Scientist: The target is a hydrogenase maturation protease from Flavobacteriaceae: MKDYETKILLLGIGNSGRSDDGLGWAFLDAMQDKLTSEFDLEYRYQLQIEDAELISNYDVVYFIDAHLDQFAQGYHLEPCLPLRTESFSTHQLDPRTVVYLCESIYNKRPETFTLGISGVAFDLNIGISAQAKSNLSNALNFFENSILELTINK

The starting minibinder is: PSYAEQAQELRKELTALIRQLRDARRGNSPAAPAIFERIIETLEILFAVMSLDAPFRRAGGHYRR

Computed backbone of the complex, before any changes:
Amino acid sequence: MKDYETKILLLGIGNSGRSDDGLGWAFLDAMQDKLTSEFDLEYRYQLQIEDAELISNYDVVYFIDAHLDQFAQGYHLEPCLPLRTESFSTHQLDPRTVVYLCESIYNKRPETFTLGISGVAFDLNIGISAQAKSNLSNALNFFENSILELTINK
Amino acid sequence: PSYAEQAQELRKELTALIRQLRDARRGNSPAAPAIFERIIETLEILFAVMSLDAPFRRAGGHYRR
């Protein structure tokens, strides 16, 4: 029984058939063989209400997605704070809304983050642009050295 | 029942509805849109009850009414 082990979710969002919109999934693909037992991976095209239940089972959640902003290092990690919305007219949700629903429905508040990876091409095409591959490499190195190493070693 | 008790009952209902939605989507059931609409209606009631139960619930910072 591993009830005392920290459980961490990497939730990759995107569409590998849309150029750099595949960055979240590419991140997970690259990390999967490096992760230890406290990490779970989930792939999504988009977030939905039922993902609030999913994340309620974790202590830490990373939402990993392509981003339109061009960050200096090619990626940006920030806390994912709950955002209350006045309208639920769509089937897909902002990660902050999923966190809000998790807290509101399940009384759970995982430590949640967004890891945005800068993308430049989003047309219907398989494959990640050269710039996005560089950004992905930077995000992978950051996660391995600054998050994965700390979780495993300390 | 108190507002806190009403909110808890709504959370139980939402938990069941969300599981039903997940199952309906996995099974490609035509019931999924109706379940989704029921969830939205129930969430609106929950948020109204939560606002009556307490003046503020912390969501990453201080909030004053």

All structures and outcomes here come from computation, not experiment.

What does p.Ile39Met do to the binder?

Colleague: It is predicted to diminish binding sharply. Ile39, on the binder's second helix, rests against target Ile49. The longer methionine may fit poorly, but no reliable pose emerges to show how.

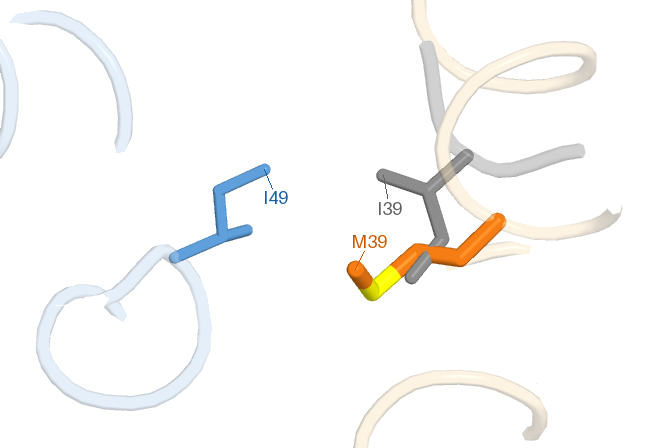
The p.Ile39Met site beside target Ile49, with the old side chain gray, the new one orange and the target blue. The close-ups each come from a single predicted structure, whose polar contacts are dashed; the text goes by what most predictions agree on, which may be fewer bonds.

Scientist: What about p.Ser51Asp, further along that helix?

Colleague: A large boost in binding is predicted. Serine has no lasting partner, whereas the negatively charged aspartate forms a salt bridge with Arg84 in a target loop, which probably explains the gain. This design becomes the running best.

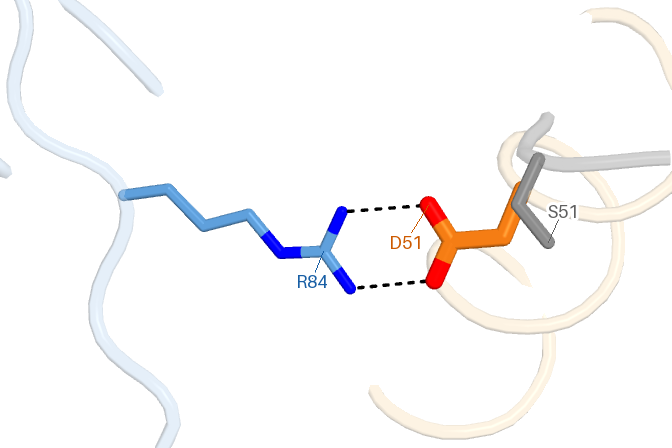
The p.Ser51Asp site with target Arg84.

Scientist: And p.Arg25Tyr, on the first helix?

Colleague: That is predicted to diminish binding. Arginine hydrogen-bonds to target Gln48 and forms a salt bridge with target Glu50. Tyrosine still touches Glu50 and finds a hydrogen bond to target His91, apparently too little to replace those interactions.

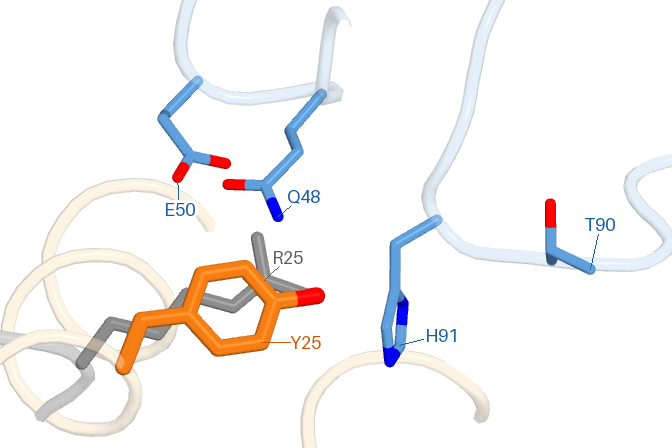
The p.Arg25Tyr site with target Gln48, Glu50, Thr90 and His91.

Scientist: How does p.Arg25Ala compare with the running best?

Colleague: Predicted binding diminishes greatly, and the binder's placement becomes uncertain. Alanine has neither arginine's reach nor its charge, so it presumably cannot engage target Gln48 and Glu50.

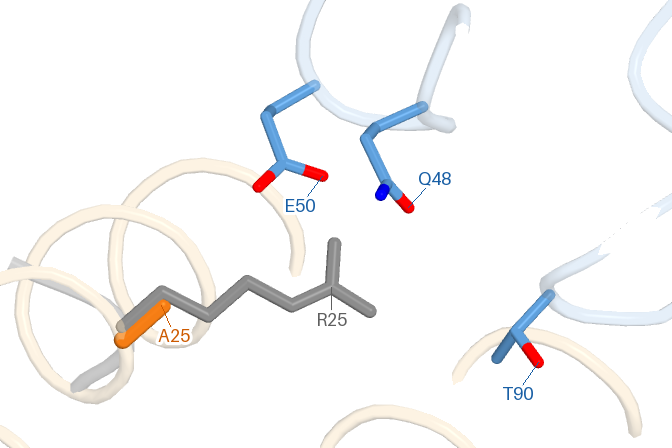
The p.Arg25Ala variant laid onto the earlier pose, with target Gln48, Glu50 and Thr90.

Scientist: What happens with p.Leu43Met/p.Tyr63Trp?

Colleague: The pair is predicted to diminish binding. On the second helix, methionine meets the same target residues as leucine: Phe88, Leu101 and Ile105. Binder loop position 63 has no stable contact either way. The contacts don't explain the loss, and neither mutation can be singled out.

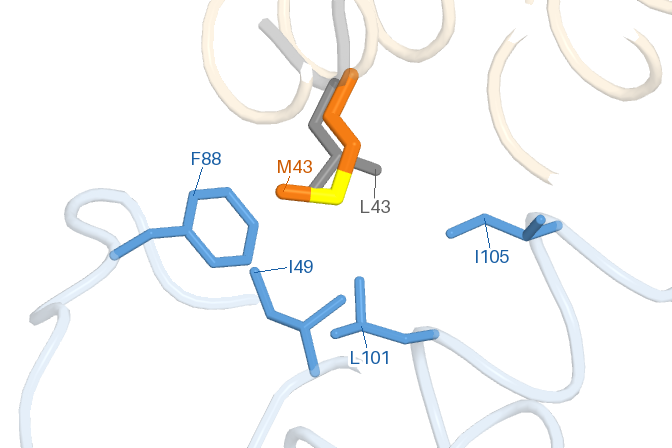
The p.Leu43Met site with target Ile49, Phe88, Leu101 and Ile105.

Scientist: And p.Leu14Phe/p.Phe36Trp, one on each helix?

Colleague: Together they are predicted to diminish binding severely. Binder Phe14 keeps leucine's contact with target Ile105 and adds Ile49 and Tyr106, while binder Trp36 keeps target Ile49 but loses Thr90. Binder Arg25 and Ile39 also stop nestling against target Glu50 and Ile49, respectively, suggesting that the added bulk disturbs neighboring contacts.

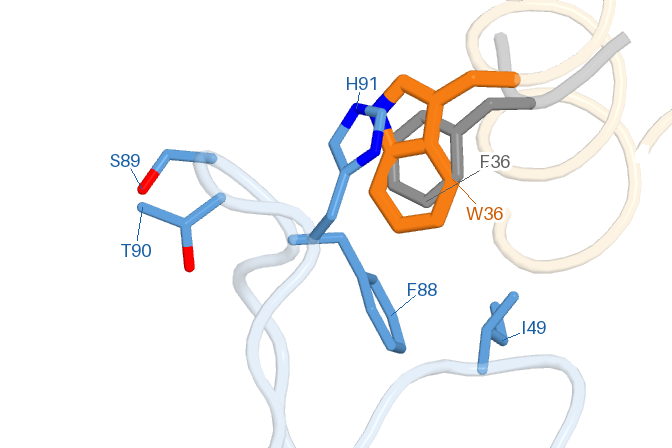
The p.Phe36Trp site with target Ile49, Phe88, Ser89, Thr90 and His91.

Scientist: How does p.Ile18Phe fare?

Colleague: It is predicted to diminish binding steeply. This first-helix isoleucine lies against target Ile49 and Glu50, and phenylalanine additionally reaches target Ile105 and Tyr106. Binder Leu43 also gains target Ile49. The ring may crowd the site, since touching more residues need not mean fitting better.

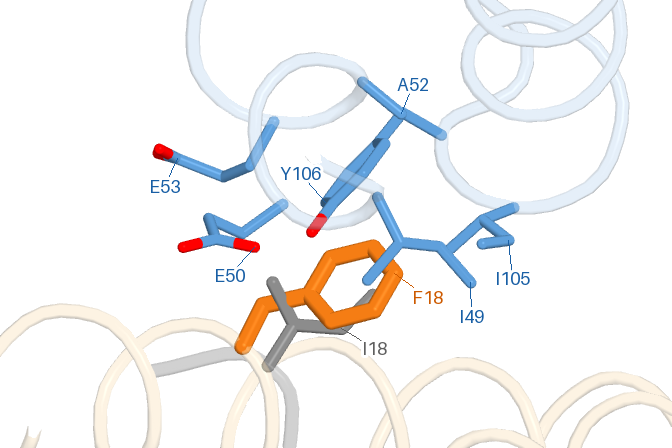
The p.Ile18Phe site with target Ile49, Glu50, Ala52, Glu53, Ile105 and Tyr106.

Scientist: What does p.Phe47Glu do on the second helix?

Colleague: Predicted binding is essentially unchanged, so phenylalanine stays. Its ring contacts target Arg84, Phe88 and Tyr100. Glutamate instead forms a salt bridge with Arg84 and a hydrogen bond to Tyr100. Some packing is gained elsewhere, but binder Asp51 loses its own bridge to Arg84, so gains and losses may cancel.

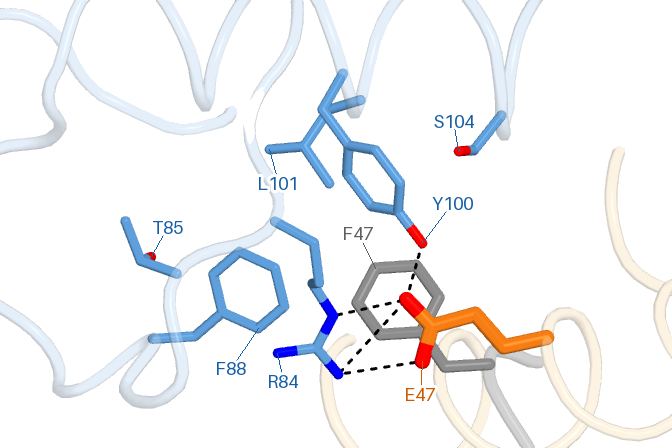
The p.Phe47Glu site with target Arg84, Thr85, Phe88, Tyr100, Leu101 and Ser104.

Scientist: And p.Leu43Phe?

Colleague: Binding is predicted to diminish drastically, with no dependable pose. Leucine sits among target Phe88, Leu101 and Ile105, where a rigid aromatic ring may be too large.

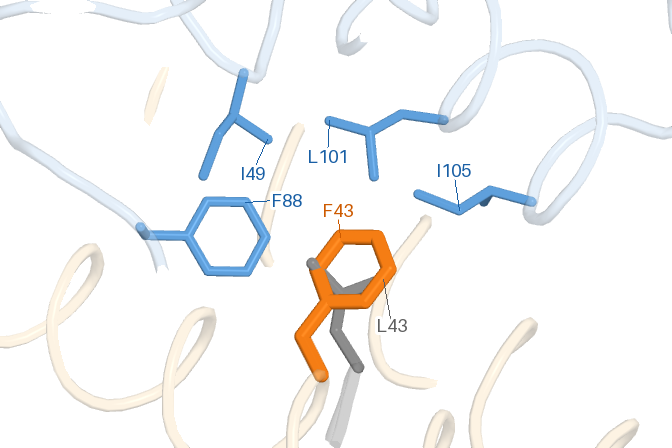
The p.Leu43Phe site with target Ile49, Phe88, Leu101 and Ile105.

Scientist: What about its neighbor, p.Glu44Leu?

Colleague: This mutation is predicted to boost binding and joins Asp51 in the running best. Glutamate has no persistent contact, whereas leucine leans on Glu86 in a target loop, which binder Phe47 now touches too. Added packing and the removal of a negative charge near Glu86 could both help.

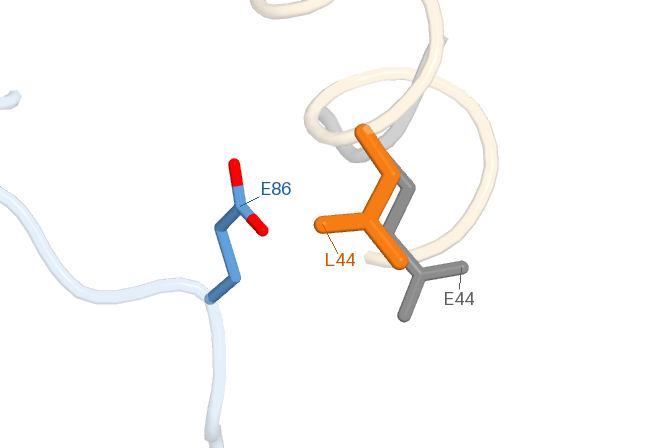
The p.Glu44Leu site with target Glu86.

Scientist: What comes of p.Leu43Pro/p.Asp51Arg?

Colleague: They are predicted to diminish binding heavily, and the binder cannot be placed reliably. Proline may distort the helix where leucine meets the target's hydrophobic patch, while arginine replaces a salt-bridge partner of target Arg84 with a like charge. Either or both could be responsible.

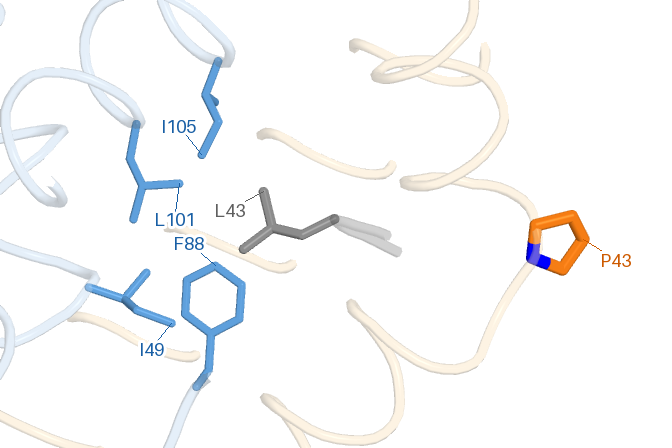
The p.Leu43Pro site laid onto the earlier pose, with target Ile49, Phe88, Leu101 and Ile105.

Scientist: And p.Ile39Thr/p.Leu43Ile?

Colleague: Predicted binding gets a boost, and both mutations enter the running best. The smaller threonine retains target Ile49. Binder Ile43 keeps target Phe88 and Leu101 and trades Ile105 for Ile49. Binder Ile18, Ile40 and Leu44 gain target Tyr106, Ile49 and Phe88, respectively, although binder Phe47 loses target Glu86. Compact, branched side chains may let the helices settle more snugly, but the credit belongs to the pair.

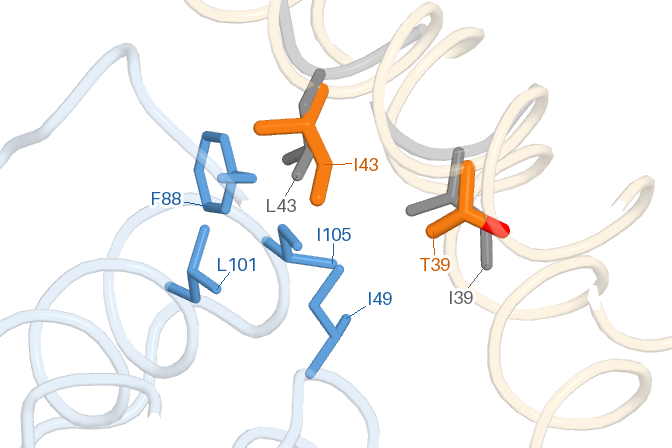
The p.Ile39Thr/p.Leu43Ile sites with target Ile49, Phe88, Leu101 and Ile105.

Scientist: How does the design with p.Leu46Gln do?

Colleague: Its binding is predicted to diminish greatly. This second-helix leucine only grazes target Ser104 and Ile105. Glutamine holds no steady contact, and the binder adopts another pose. Perhaps leucine supports the binder's own hydrophobic core in a way a polar side chain cannot.

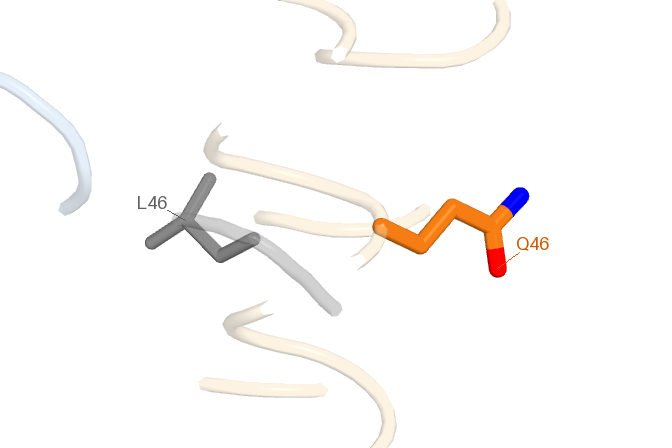
The p.Leu46Gln site, with the old binder laid onto the new pose.

Scientist: What about p.Gly27Ala?

Colleague: Predicted binding stays about level, and glycine is kept. Neither residue engages the target from this first-helix position. Binder Leu44 loses touch with target Phe88, apparently at little cost.

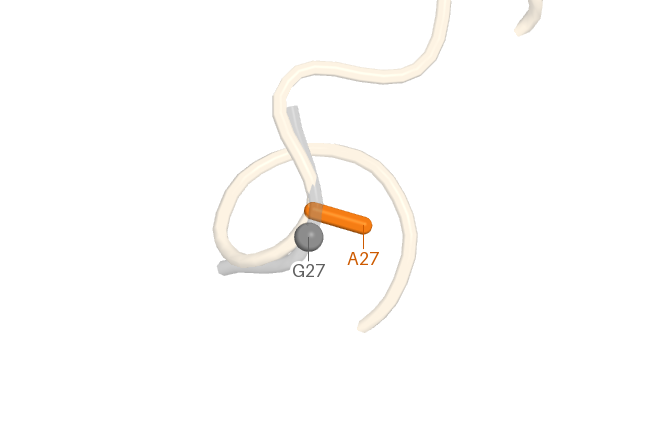
The p.Gly27Ala site, with no target residue near enough to draw.

Scientist: And p.Asp51Tyr?

Colleague: It is predicted to diminish binding. The neutral tyrosine gives up the salt bridge to target Arg84 and finds no replacement, which supports a role for the negative charge. Binder Thr15 and Ile18 also lose target Tyr106.

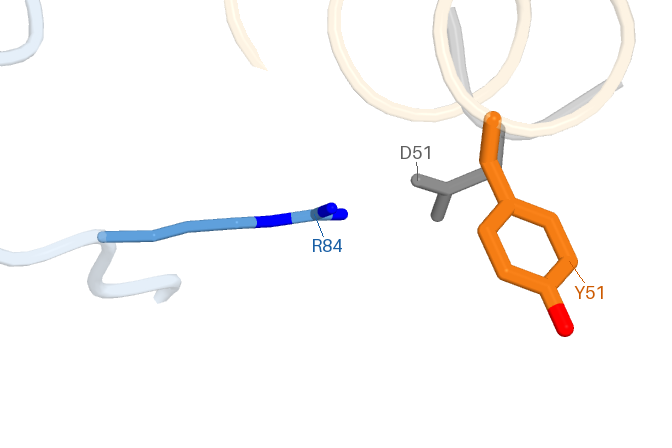
The p.Asp51Tyr site with target Arg84.

Scientist: What does p.Ile43Phe do, with Thr39 and Leu44 now in the binder?

Colleague: Predicted binding diminishes sharply. Phenylalanine keeps target Ile49, Phe88 and Leu101 and adds Ile105, but binder Ile18, Leu44 and Phe47 lose target Tyr106, Phe88 and Leu101, respectively. Again the ring seems too bulky, perhaps wedging the surfaces apart.

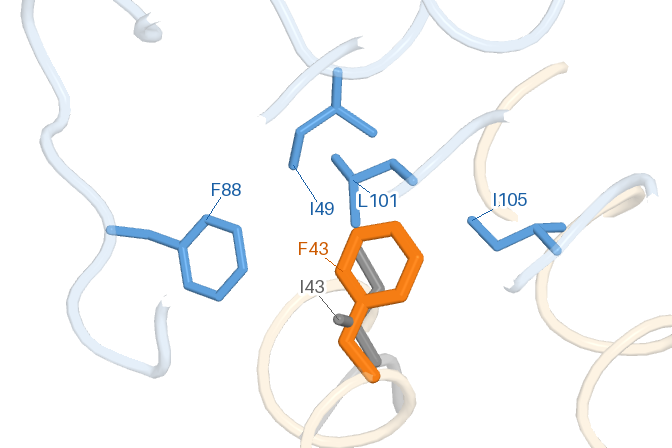
The p.Ile43Phe site with target Ile49, Phe88, Leu101 and Ile105.

Scientist: Which design is best overall?

Colleague: The one carrying p.Ile39Thr/p.Leu43Ile/p.Glu44Leu/p.Ser51Asp, which together are predicted to boost binding greatly over the start, with a confidently modelled interface: PSYAEQAQELRKELTALIRQLRDARRGNSPAAPAIFERTIETILILFAVMDLDAPFRRAGGHYRR

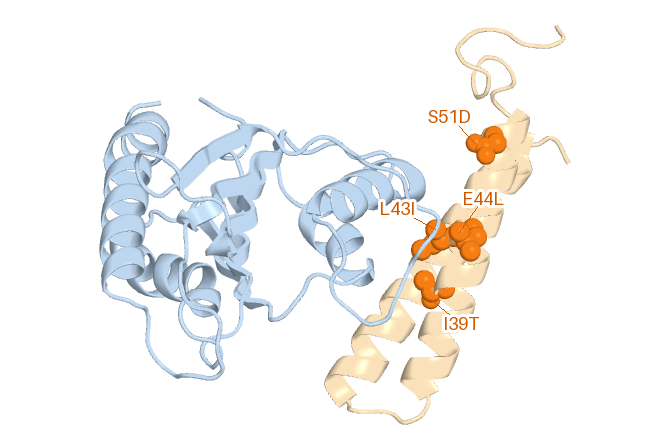
The final complex, with the target pale blue, the binder pale orange and the mutated side chains as orange spheres.

Scientist: So what does this target want from a binder?

Colleague: The predictions favor a closely fitted hydrophobic center flanked by complementary charges. On the binder's first helix, Arg22 and Arg25 pair with target Glu53 and Glu50, Arg11 hydrogen-bonds to the backbone of target Ser104, and Leu14 and Ile18 between them cover target Ile49, Ile105 and Tyr106.

On the second helix, they favor compact Thr39 and Ile43 together, alongside Phe36 and Ile40, over the target patch of Ile49, Phe88 and Leu101. Leucine at 44 suits target Glu86 and Phe88, and aspartate at 51 suits target Arg84. Binder position 47 accepts phenylalanine or glutamate.

They disfavor aromatic rings at binder positions 18 and 43, methionine at 39, enlarging 14 and 36 together, losing the charge at 25 or 51, and swapping Leu46 for polar glutamine, however little that leucine touches the target.